# Mutating a nanobody against a thioesterase-like protein

The nanobody covers a patch of beta strands and adjoining loops on its target, a fluoroacetyl-CoA-specific thioesterase-like domain-containing protein. This surface mixes charged, polar and hydrophobic side chains.

Target sequence: MKDALKPGLAYEFRYQVPLERTVPHLLPESEEFQQMPKVLASGFMVGLIEWACIQAIKPFLDWPREQTVGIGFQLSHSAPTPPGHTVTIRVELSQVEGRKLTFMVQAADESELISQGVHERFIIDADRFRIKAASKAR

Starting binder: QVQLQESGGGLVQAGGSLRLSCAASGSISGVYAMTWYRQAPGKQREWVATMDKRGNTLYASSVEGRFTLSRDNAKNTVYLQMNSLKPEDTAVYYCNLWSKRGDYWGQGTQVTVSS

This is the structural model for those sequences.
């Protein structure tokens, strides 16, 4: 990682929610989810927050050899967002502890706040991580 | 177009209480959240508490149970009641308003907690 990766780094990410990111699509095999309301699923919202953090720090990494993995979440999901509406996610890097990164996160749709909290990521070497993960499958 | 003014900071002994105010003026519409942050000398700004447009409140774990948000809509003011204060709560406290139209910050109010 580059020396310029320091606390205070901020980033804004915007995403128009497609139908395919609503609750019935989160786990297509789930009959329960298929019957639930077509609003942005919390699992996809968490993925968008991860993606916002990844985009914020990518210029400071030797991508794709250096990557990050999510290691922690403390996030609310306080309001529904219909498909077609835009979610705005803002993230700020609040702490760097070696390879551990901590982000403050807020998200809103076109009407209101939908998420507030903290997200943690860990910097990895992608090849070493794949090897470690593959050793569990043996 | 939106102006925020924090007040209510000061010096207090550990275990004491303070109430901070954030008064908003100007064209206030499309509010997503009003948020308190704090920053101690030599440290990074940290999230303290957030109130959404419906009045729901969320708190950082370090202050939960000790700090309480409330509001007076007639005065466009959000309050942060800070009880059981600790020296670690010493910081400049900033009010933030995030809206559809913009992101607005107050100038901050100093809170100092002596042991």
């Amino acid at each position: 990682m580059k020396d310029a990766l320091k606390p205070g780094l901020a980033y804004e990410f915007r995403y128009q929610v497609p139908l395919e990111r609503t609750v019935p699509h989160l786990l297509p095999e789930s009959e329960e989810f298929q019957q639930m309301p077509k609003v942005l699923a919390s699992g996809f919202m968490v993925g968008l927050i991860e993606w916002a953090c990844i985009q914020a720090i990518k210029p400071f990494l030797d991508w794709p050899r250096e990557q990050t993995v999510g290691i922690g979440f403390q996030l609310s999901h306080s309001a529904p967002t219909p498909p077609g509406h835009t979610v705005t996610i803002r993230v700020e890097l609040s702490q760097v502890e070696g390879r551990k990164l901590t982000f403050m996160v807020q998200a809103a749709d076109e009407s209101e706040l939908i998420s507030q909290g903290v997200h943690e990521r860990f910097i990895i070497d992608a090849d070493r991580f794949r090897i470690k993960a593959a050793s569990k499958a043996r | 177009q939106v102006q925020l003014q924090e007040s209510g900071g000061g010096l207090v002994q550990a275990g004491g209480s303070l109430r901070l105010s954030c008064a908003a003026s100007g064209s206030i519409s499309g509010v997503y959240a009003m948020t308190w942050y704090r920053q101690a000398p030599g440290k990074q700004r940290e999230w303290v508490a957030t109130m959404d447009k419906r009045g729901n409140t969320l708190y950082a774990s370090s202050v939960e149970g000790r700090f309480t948000l409330s509001r007076d809509n007639a005065k466009n003011t959000v309050y942060l009641q800070m009880n059981s204060l600790k020296p670690e709560d010493t910081a400049v406290y900033y009010c933030n308003l995030w809206s559809k139209r913009g992101d607005y910050w107050g100038q901050g109010t100093q809170v100092t907690v002596s042991s």

Every structure and binding outcome here is predicted rather than measured. Numbering is sequential along each chain, with no antibody scheme. Mutations are always in the binder, and each mutant is built on and compared with the running best, initially the starting design.

1. Would threonine 35 to valine, threonine 50 to valine and aspartate 103 to leucine together mature affinity? The threonines hydrogen-bond to target Gln106 and Gln116, respectively, and the aspartate salt-bridges to target Arg90. No, predicted affinity erodes sharply. No reliable pose emerges, plausibly because hydrophobic replacements cannot keep those polar bonds.

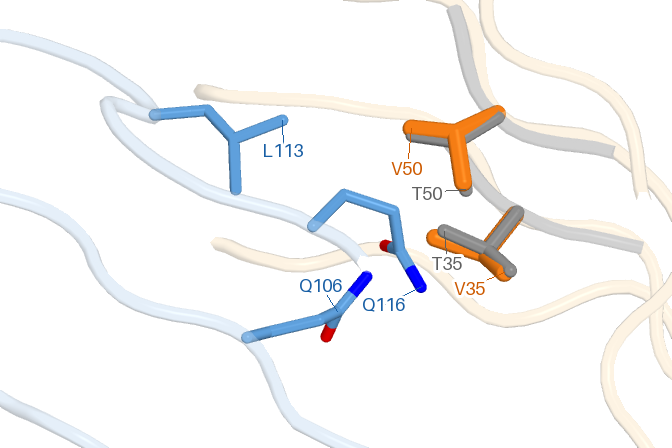
Threonines 35 and 50 to valine, overlaid on the earlier pose, with old side chains gray, new ones orange and target Gln106, Leu113 and Gln116 blue. Each close-up shows one of several predicted models, with close polar atoms joined by dashes; the text counts only contacts that most of the models share.

2. Weaker or stronger: the binder with threonine 50 to leucine, replacing a hydrogen-bond partner of target Gln116? Weaker, by prediction. Leu50 packs against target Leu113 and Gln116 without that bond, and binder Trp47 loses contact with Gln116. Leucine may be too bulky here.

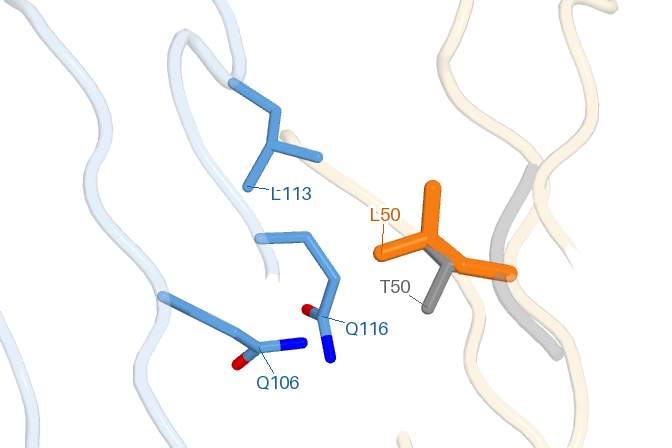
Threonine 50 to leucine, with target Gln106, Leu113 and Gln116.

3. Where does asparagine 96 to tyrosine, at a hydrogen bond to target Arg90, belong: stronger binder, weaker binder or no change? A much weaker binder, as modelled. Tyr96 still bonds to Arg90, so the contacts do not explain the drop.

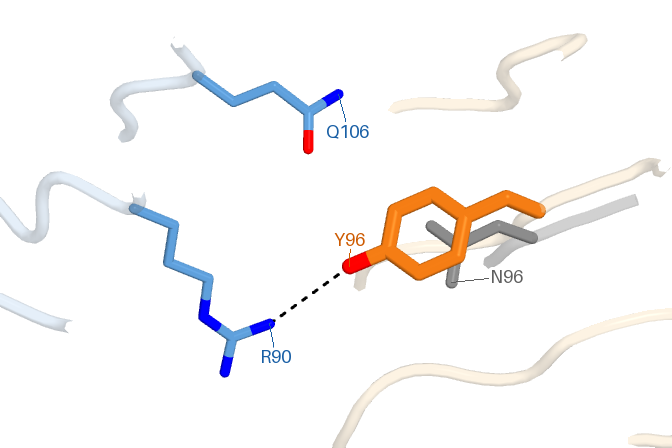
Asparagine 96 to tyrosine, with target Arg90 and Gln106.

4. Suppose you might order alanine 33 to valine with aspartate 52 to glutamate, where both originals rest against target Leu113. Is binding better or worse? Far worse, the prediction says. Both retain Leu113, while Val33 adds target Gln106 and Glu52 adds target Gln116. However, the pose shifts and binder Thr35 loses its bond to Gln106, suggesting that the extra bulk displaces the binder.

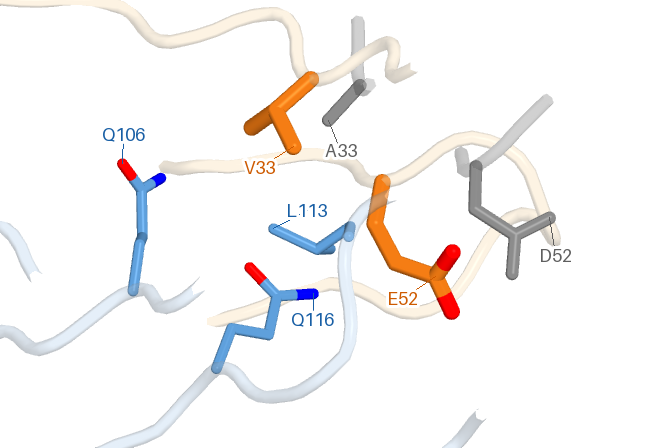
Alanine 33 to valine and aspartate 52 to glutamate, with target Gln106, Leu113 and Gln116.

5. Will tyrosine 32 to asparagine, threonine 50 to arginine and arginine 54 to glycine worsen binding? On the target, the tyrosine contacts Ala108, Ser111, Glu112 and the Asp109 backbone, the threonine bonds to Gln116, and the arginine salt-bridges to Glu112. Yes, predicted binding is far worse. The binder cannot be placed confidently, perhaps through lost loop contacts or crowding at position 50.

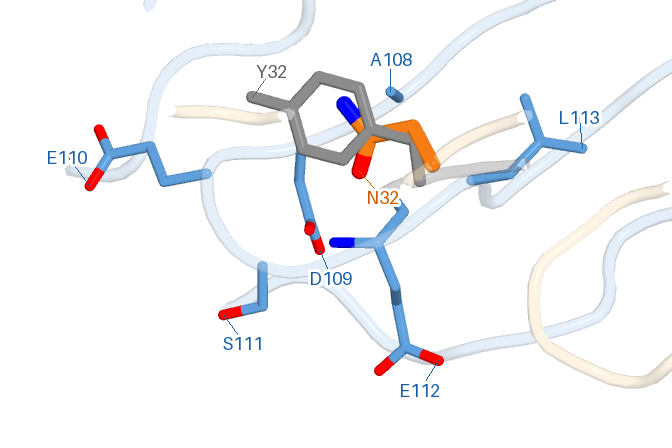
Tyrosine 32 to asparagine, with target Ala108 through Leu113.

6. Is leucine 58 to methionine, at a contact with target Ser76 and Gln116, affinity-maturing? Yes, predicted affinity rises, and this becomes the running best. Met58 keeps both contacts, while binder Trp47 gains target Gly117 and Val118. The flexible, unbranched chain may let its neighbours settle closer.

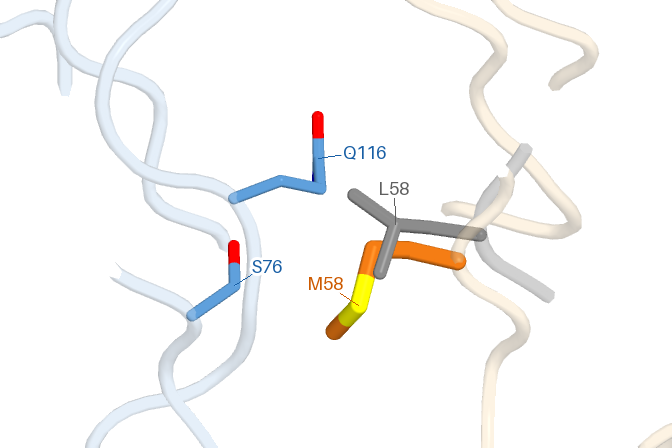
Leucine 58 to methionine, with target Ser76 and Gln116.

7. Weaker or stronger: lysine 53 to threonine, asparagine 96 to threonine and lysine 100 to asparagine? Lys53 bonds to the target's Ser111 backbone and touches Glu112, Asn96 bonds to target Arg90, and Lys100 grazes target Glu110. Much weaker, as computed. No replacement holds a steady contact, the pose moves, and binder Thr35 loses its bond to target Gln106. The lost bonds probably help align the binder.

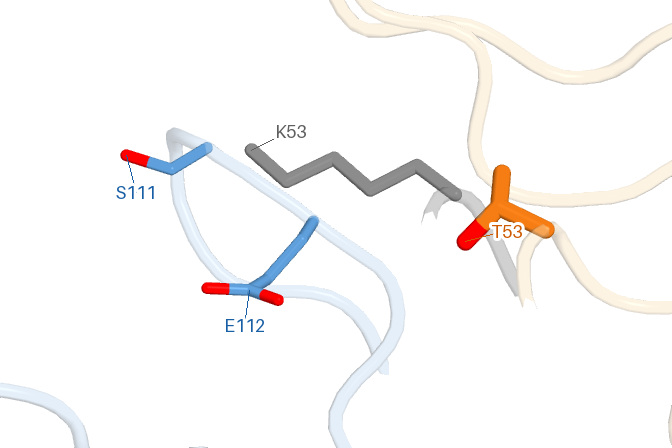
Lysine 53 to threonine, with target Ser111 and Glu112.

8. How would you sort threonine 35 to isoleucine, at the hydrogen bond to target Gln106: stronger, weaker or unchanged? Weaker, by prediction. Ile35 only brushes target Arg90 and Gln106, and binder Trp47 loses its recently gained packing. The threonine hydroxyl appears to matter.

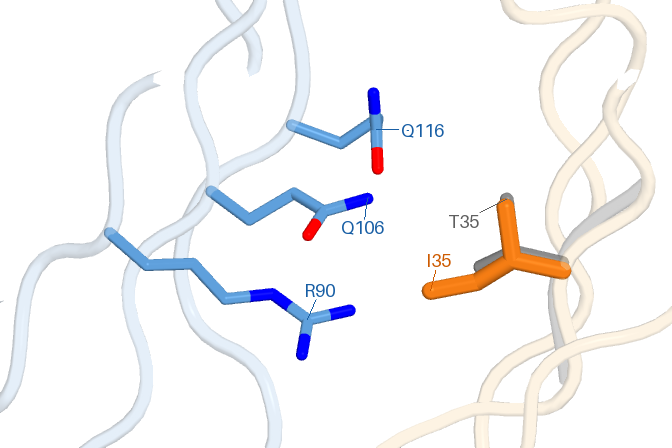
Threonine 35 to isoleucine, with target Arg90, Gln106 and Gln116.

9. Would ordering methionine 58 to phenylalanine, lysine 100 to proline and arginine 101 to serine get you better or worse binding? Met58 touches target Ser76 and Gln116, Lys100 grazes target Glu110, and Arg101 has no steady partner. Better: predicted binding improves, and all three mutations carry forward. Phe58 keeps methionine's contacts and adds target Ser78 and Leu113, while Pro100 and Ser101 make no lasting contact. The ring's broader packing may help, though proline could also stiffen CDR3, the third binding loop.

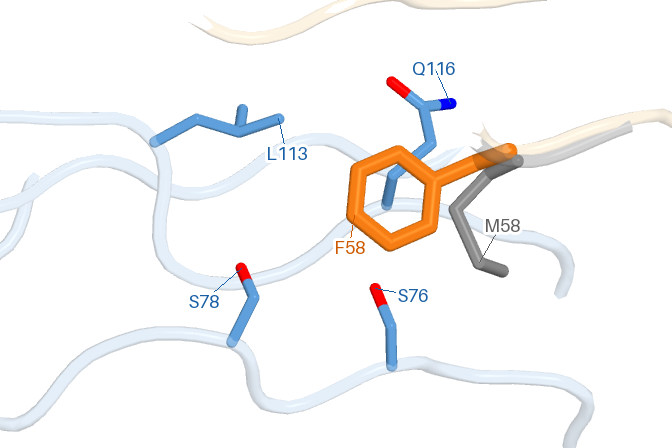
Methionine 58 to phenylalanine, with target Ser76, Ser78, Leu113 and Gln116.

10. Is threonine 50 to valine with aspartate 103 to asparagine going to bind worse? The originals hydrogen-bond to target Gln116 and salt-bridge to target Arg90, respectively. No, it is predicted to bind better and becomes the running best. Val50 packs against target Leu113 and Gln116, and Asn103 hydrogen-bonds to target Arg90 and Glu92. In the shifted pose, binder Tyr37 and Gln44 gain bonds to target Arg90 and Gln95. A neutral amide may suit the neighbouring opposite charges, and valine may fit where leucine crowds, but neither mutation is tested alone.

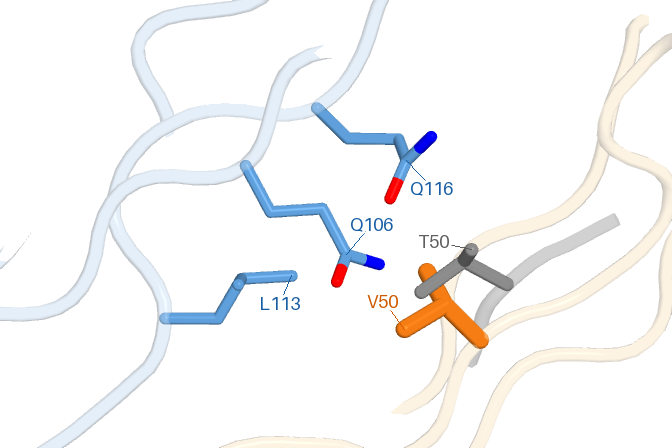
Threonine 50 to valine, with target Gln106, Leu113 and Gln116.

11. Do valine 50 to threonine, arginine 54 to asparagine and phenylalanine 58 to tyrosine mature affinity? On the target, the valine touches Leu113 and Gln116, the arginine touches Ser111 and salt-bridges to Glu112, and the phenylalanine covers Ser78 and Leu113. No, computed affinity falls steeply. The replacements hydrogen-bond to target Gln116, Glu112 and Ser78, respectively, but none packs against Leu113, and the pose shifts. The new bonds seem poor compensation for hydrophobic packing and a salt bridge.

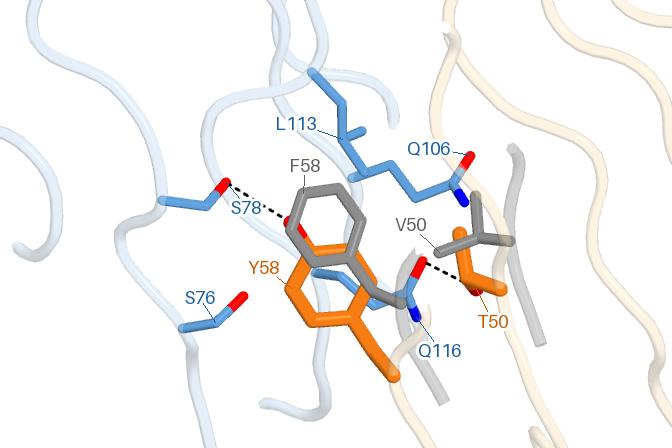
Valine 50 to threonine and phenylalanine 58 to tyrosine, with target Ser78, Leu113 and Gln116.

12. Weaker or stronger: threonine 35 to glutamine, arginine 54 to aspartate and asparagine 56 to tryptophan? Thr35 bonds to target Gln106, and the other two engage target Glu112. Far weaker, by prediction. No dependable pose forms, and repulsion between binder Asp54 and target Glu112 is one possible cause.

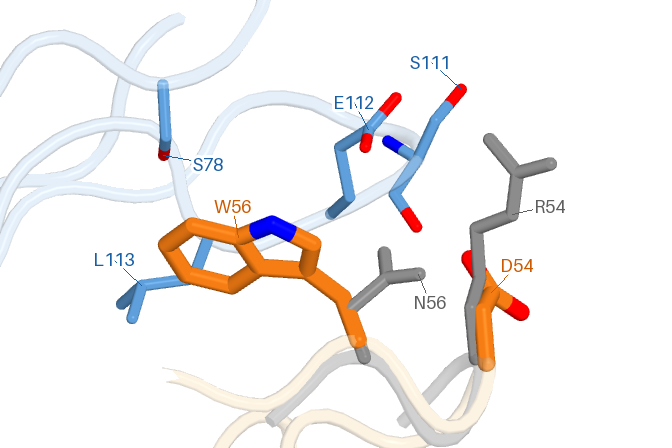
Asparagine 56 to tryptophan and arginine 54 to aspartate, overlaid on the earlier pose, with target Ser111, Glu112 and Leu113.

13. Which bin takes lysine 53 to leucine with tryptophan 98 to threonine: stronger, weaker or unchanged? Lys53 now bonds to the target's Glu110 backbone. Trp98 bonds to target Glu12 and lies across Thr88 through Arg90 and Gln106 through Ala108. Much weaker, as modelled. The pose is uncertain, and threonine probably cannot fill the space the ring leaves.

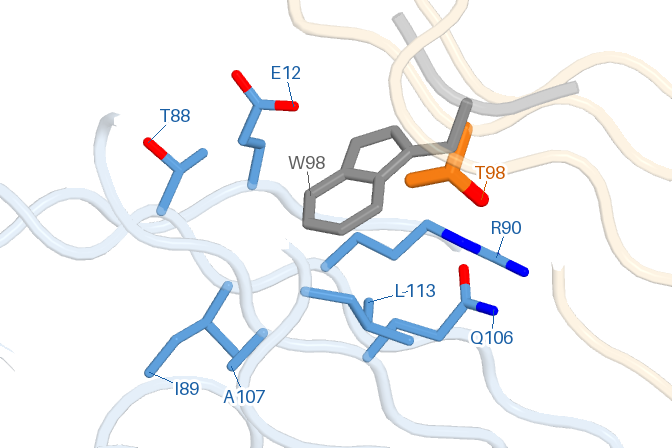
Tryptophan 98 to threonine, overlaid on the earlier pose, with target Glu12, Thr88, Arg90 and Gln106.

14. If you order lysine 53 to arginine with tryptophan 98 to phenylalanine, at those same contacts, is binding better or worse? Worse: predicted binding drops greatly. No trustworthy pose appears despite the conserved charge and aromaticity. Tryptophan's size and ring NH may both matter, although the arginine could share responsibility.

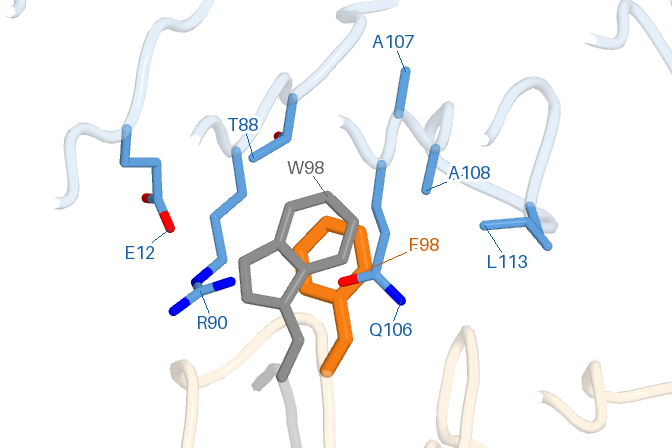
Tryptophan 98 to phenylalanine, with target Glu12, Thr88, Arg90 and Gln106.

15. Will valine 50 to proline, arginine 54 to glutamate and phenylalanine 58 to glutamate worsen binding? Val50 and Phe58 share target Leu113, while Arg54 pairs with target Glu112. Yes, expected binding is far worse. The binder finds no convincing placement. Added acids may repel Glu112, and proline may distort the binder's backbone.

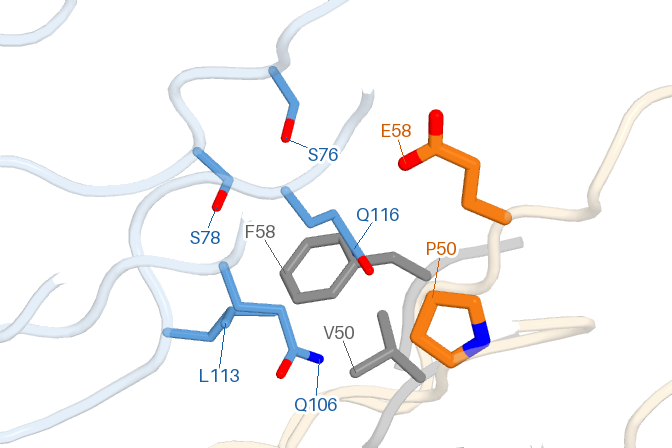
Valine 50 to proline and phenylalanine 58 to glutamate, with target Ser78, Leu113 and Gln116.

16. Would threonine 35 to isoleucine, aspartate 52 to valine and asparagine 103 to aspartate count as affinity-maturing? Thr35 bonds to target Gln106, Asn103 to target Arg90 and Glu92, and Asp52 to the target's Leu113 backbone, near like-charged Glu112. No, predicted affinity erodes severely. The pose is unresolved, and lost hydrogen bonds likely outweigh any relief from repulsion.

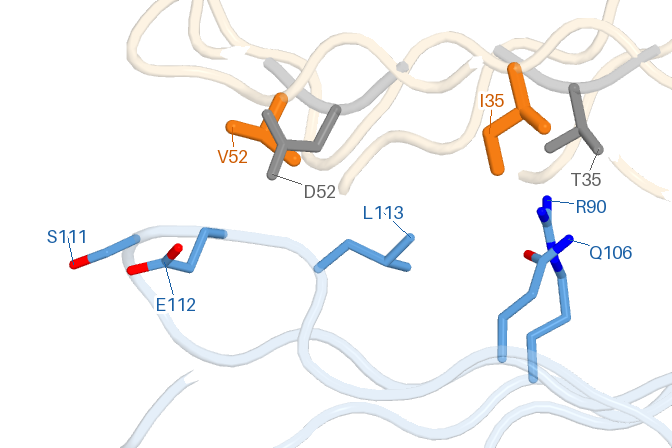
Aspartate 52 to valine and threonine 35 to isoleucine, overlaid on the earlier pose, with target Gln106, Glu112 and Leu113.

17. Weaker or stronger: alanine 33 to methionine, where the alanine just skims target Gln106 and Leu113? Far weaker, as computed. This mutation alone leaves no reliable pose, suggesting little room for a long side chain.

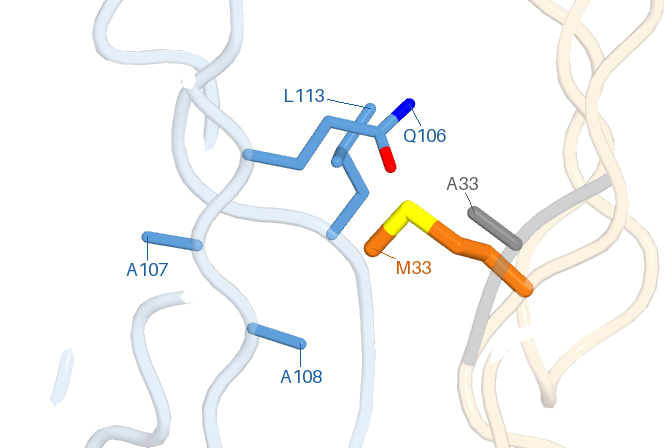
Alanine 33 to methionine, with target Gln106, Ala107, Ala108 and Leu113.

18. Does phenylalanine 58 to tyrosine with proline 100 to arginine sort as stronger, weaker or unchanged? Phe58 rests against target Ser78 and Leu113, and Pro100 has no steady partner. Much weaker, by prediction. Tyr58 moves to target Ser76 and Gln116, and Arg100 bonds to the target's Glu110 backbone. The pose shifts, and binder Tyr37 and Gln44 lose their bonds to target Arg90 and Gln95. Either mutation could drive that movement.

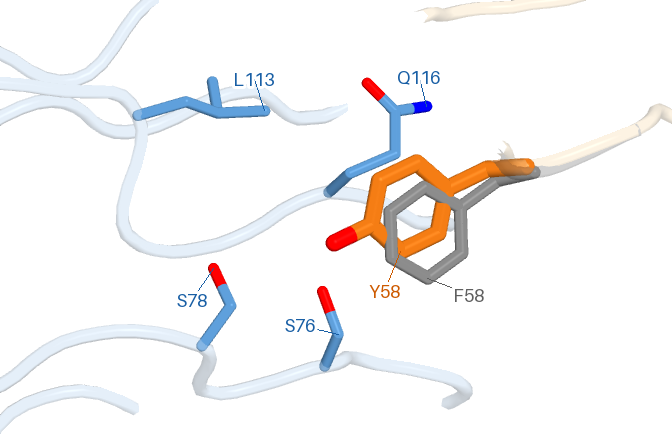
Phenylalanine 58 to tyrosine, with the old binder overlaid on the new pose beside target Ser76, Ser78, Leu113 and Gln116.

The overall best is mutant 10, with a confidently modelled interface and far better predicted binding than the start. It carries threonine 50 to valine, leucine 58 to phenylalanine, lysine 100 to proline, arginine 101 to serine and aspartate 103 to asparagine.

Final binder: QVQLQESGGGLVQAGGSLRLSCAASGSISGVYAMTWYRQAPGKQREWVAVMDKRGNTFYASSVEGRFTLSRDNAKNTVYLQMNSLKPEDTAVYYCNLWSPSGNYWGQGTQVTVSS

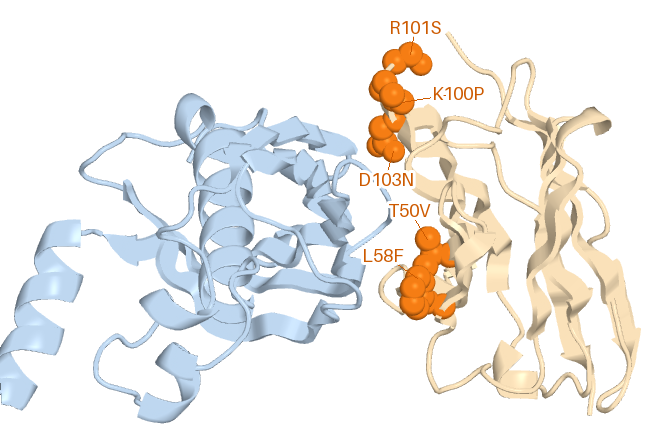
The final complex, with the target pale blue, the binder pale orange and side chains that differ from the start as orange spheres.

Against this target, the predictions favor close packing supported by specific polar bonds. Binder Trp98 spreads across the strands, while compact Val50 and aromatic Phe58 cover target Leu113. Binder Thr35 offers a hydroxyl to target Gln106, and the binder's Asn96 and Asn103 offer neutral amides to target Arg90, with Asn103 also reaching Glu92. The target loop from Glu110 to Leu113 is held by backbone bonds from binder Asp52 and Lys53, a hydrogen bond from Asn56 and the positive charge of Arg54.

Single mutations argue against methionine at binder position 33, isoleucine at 35, leucine at 50 and tyrosine at 96, all larger than the residues they replace. Less directly, since the mutations come in groups, the predictions disfavor shrinking Trp98, removing or reversing the charge at 54, and placing tyrosine or an acid at 58.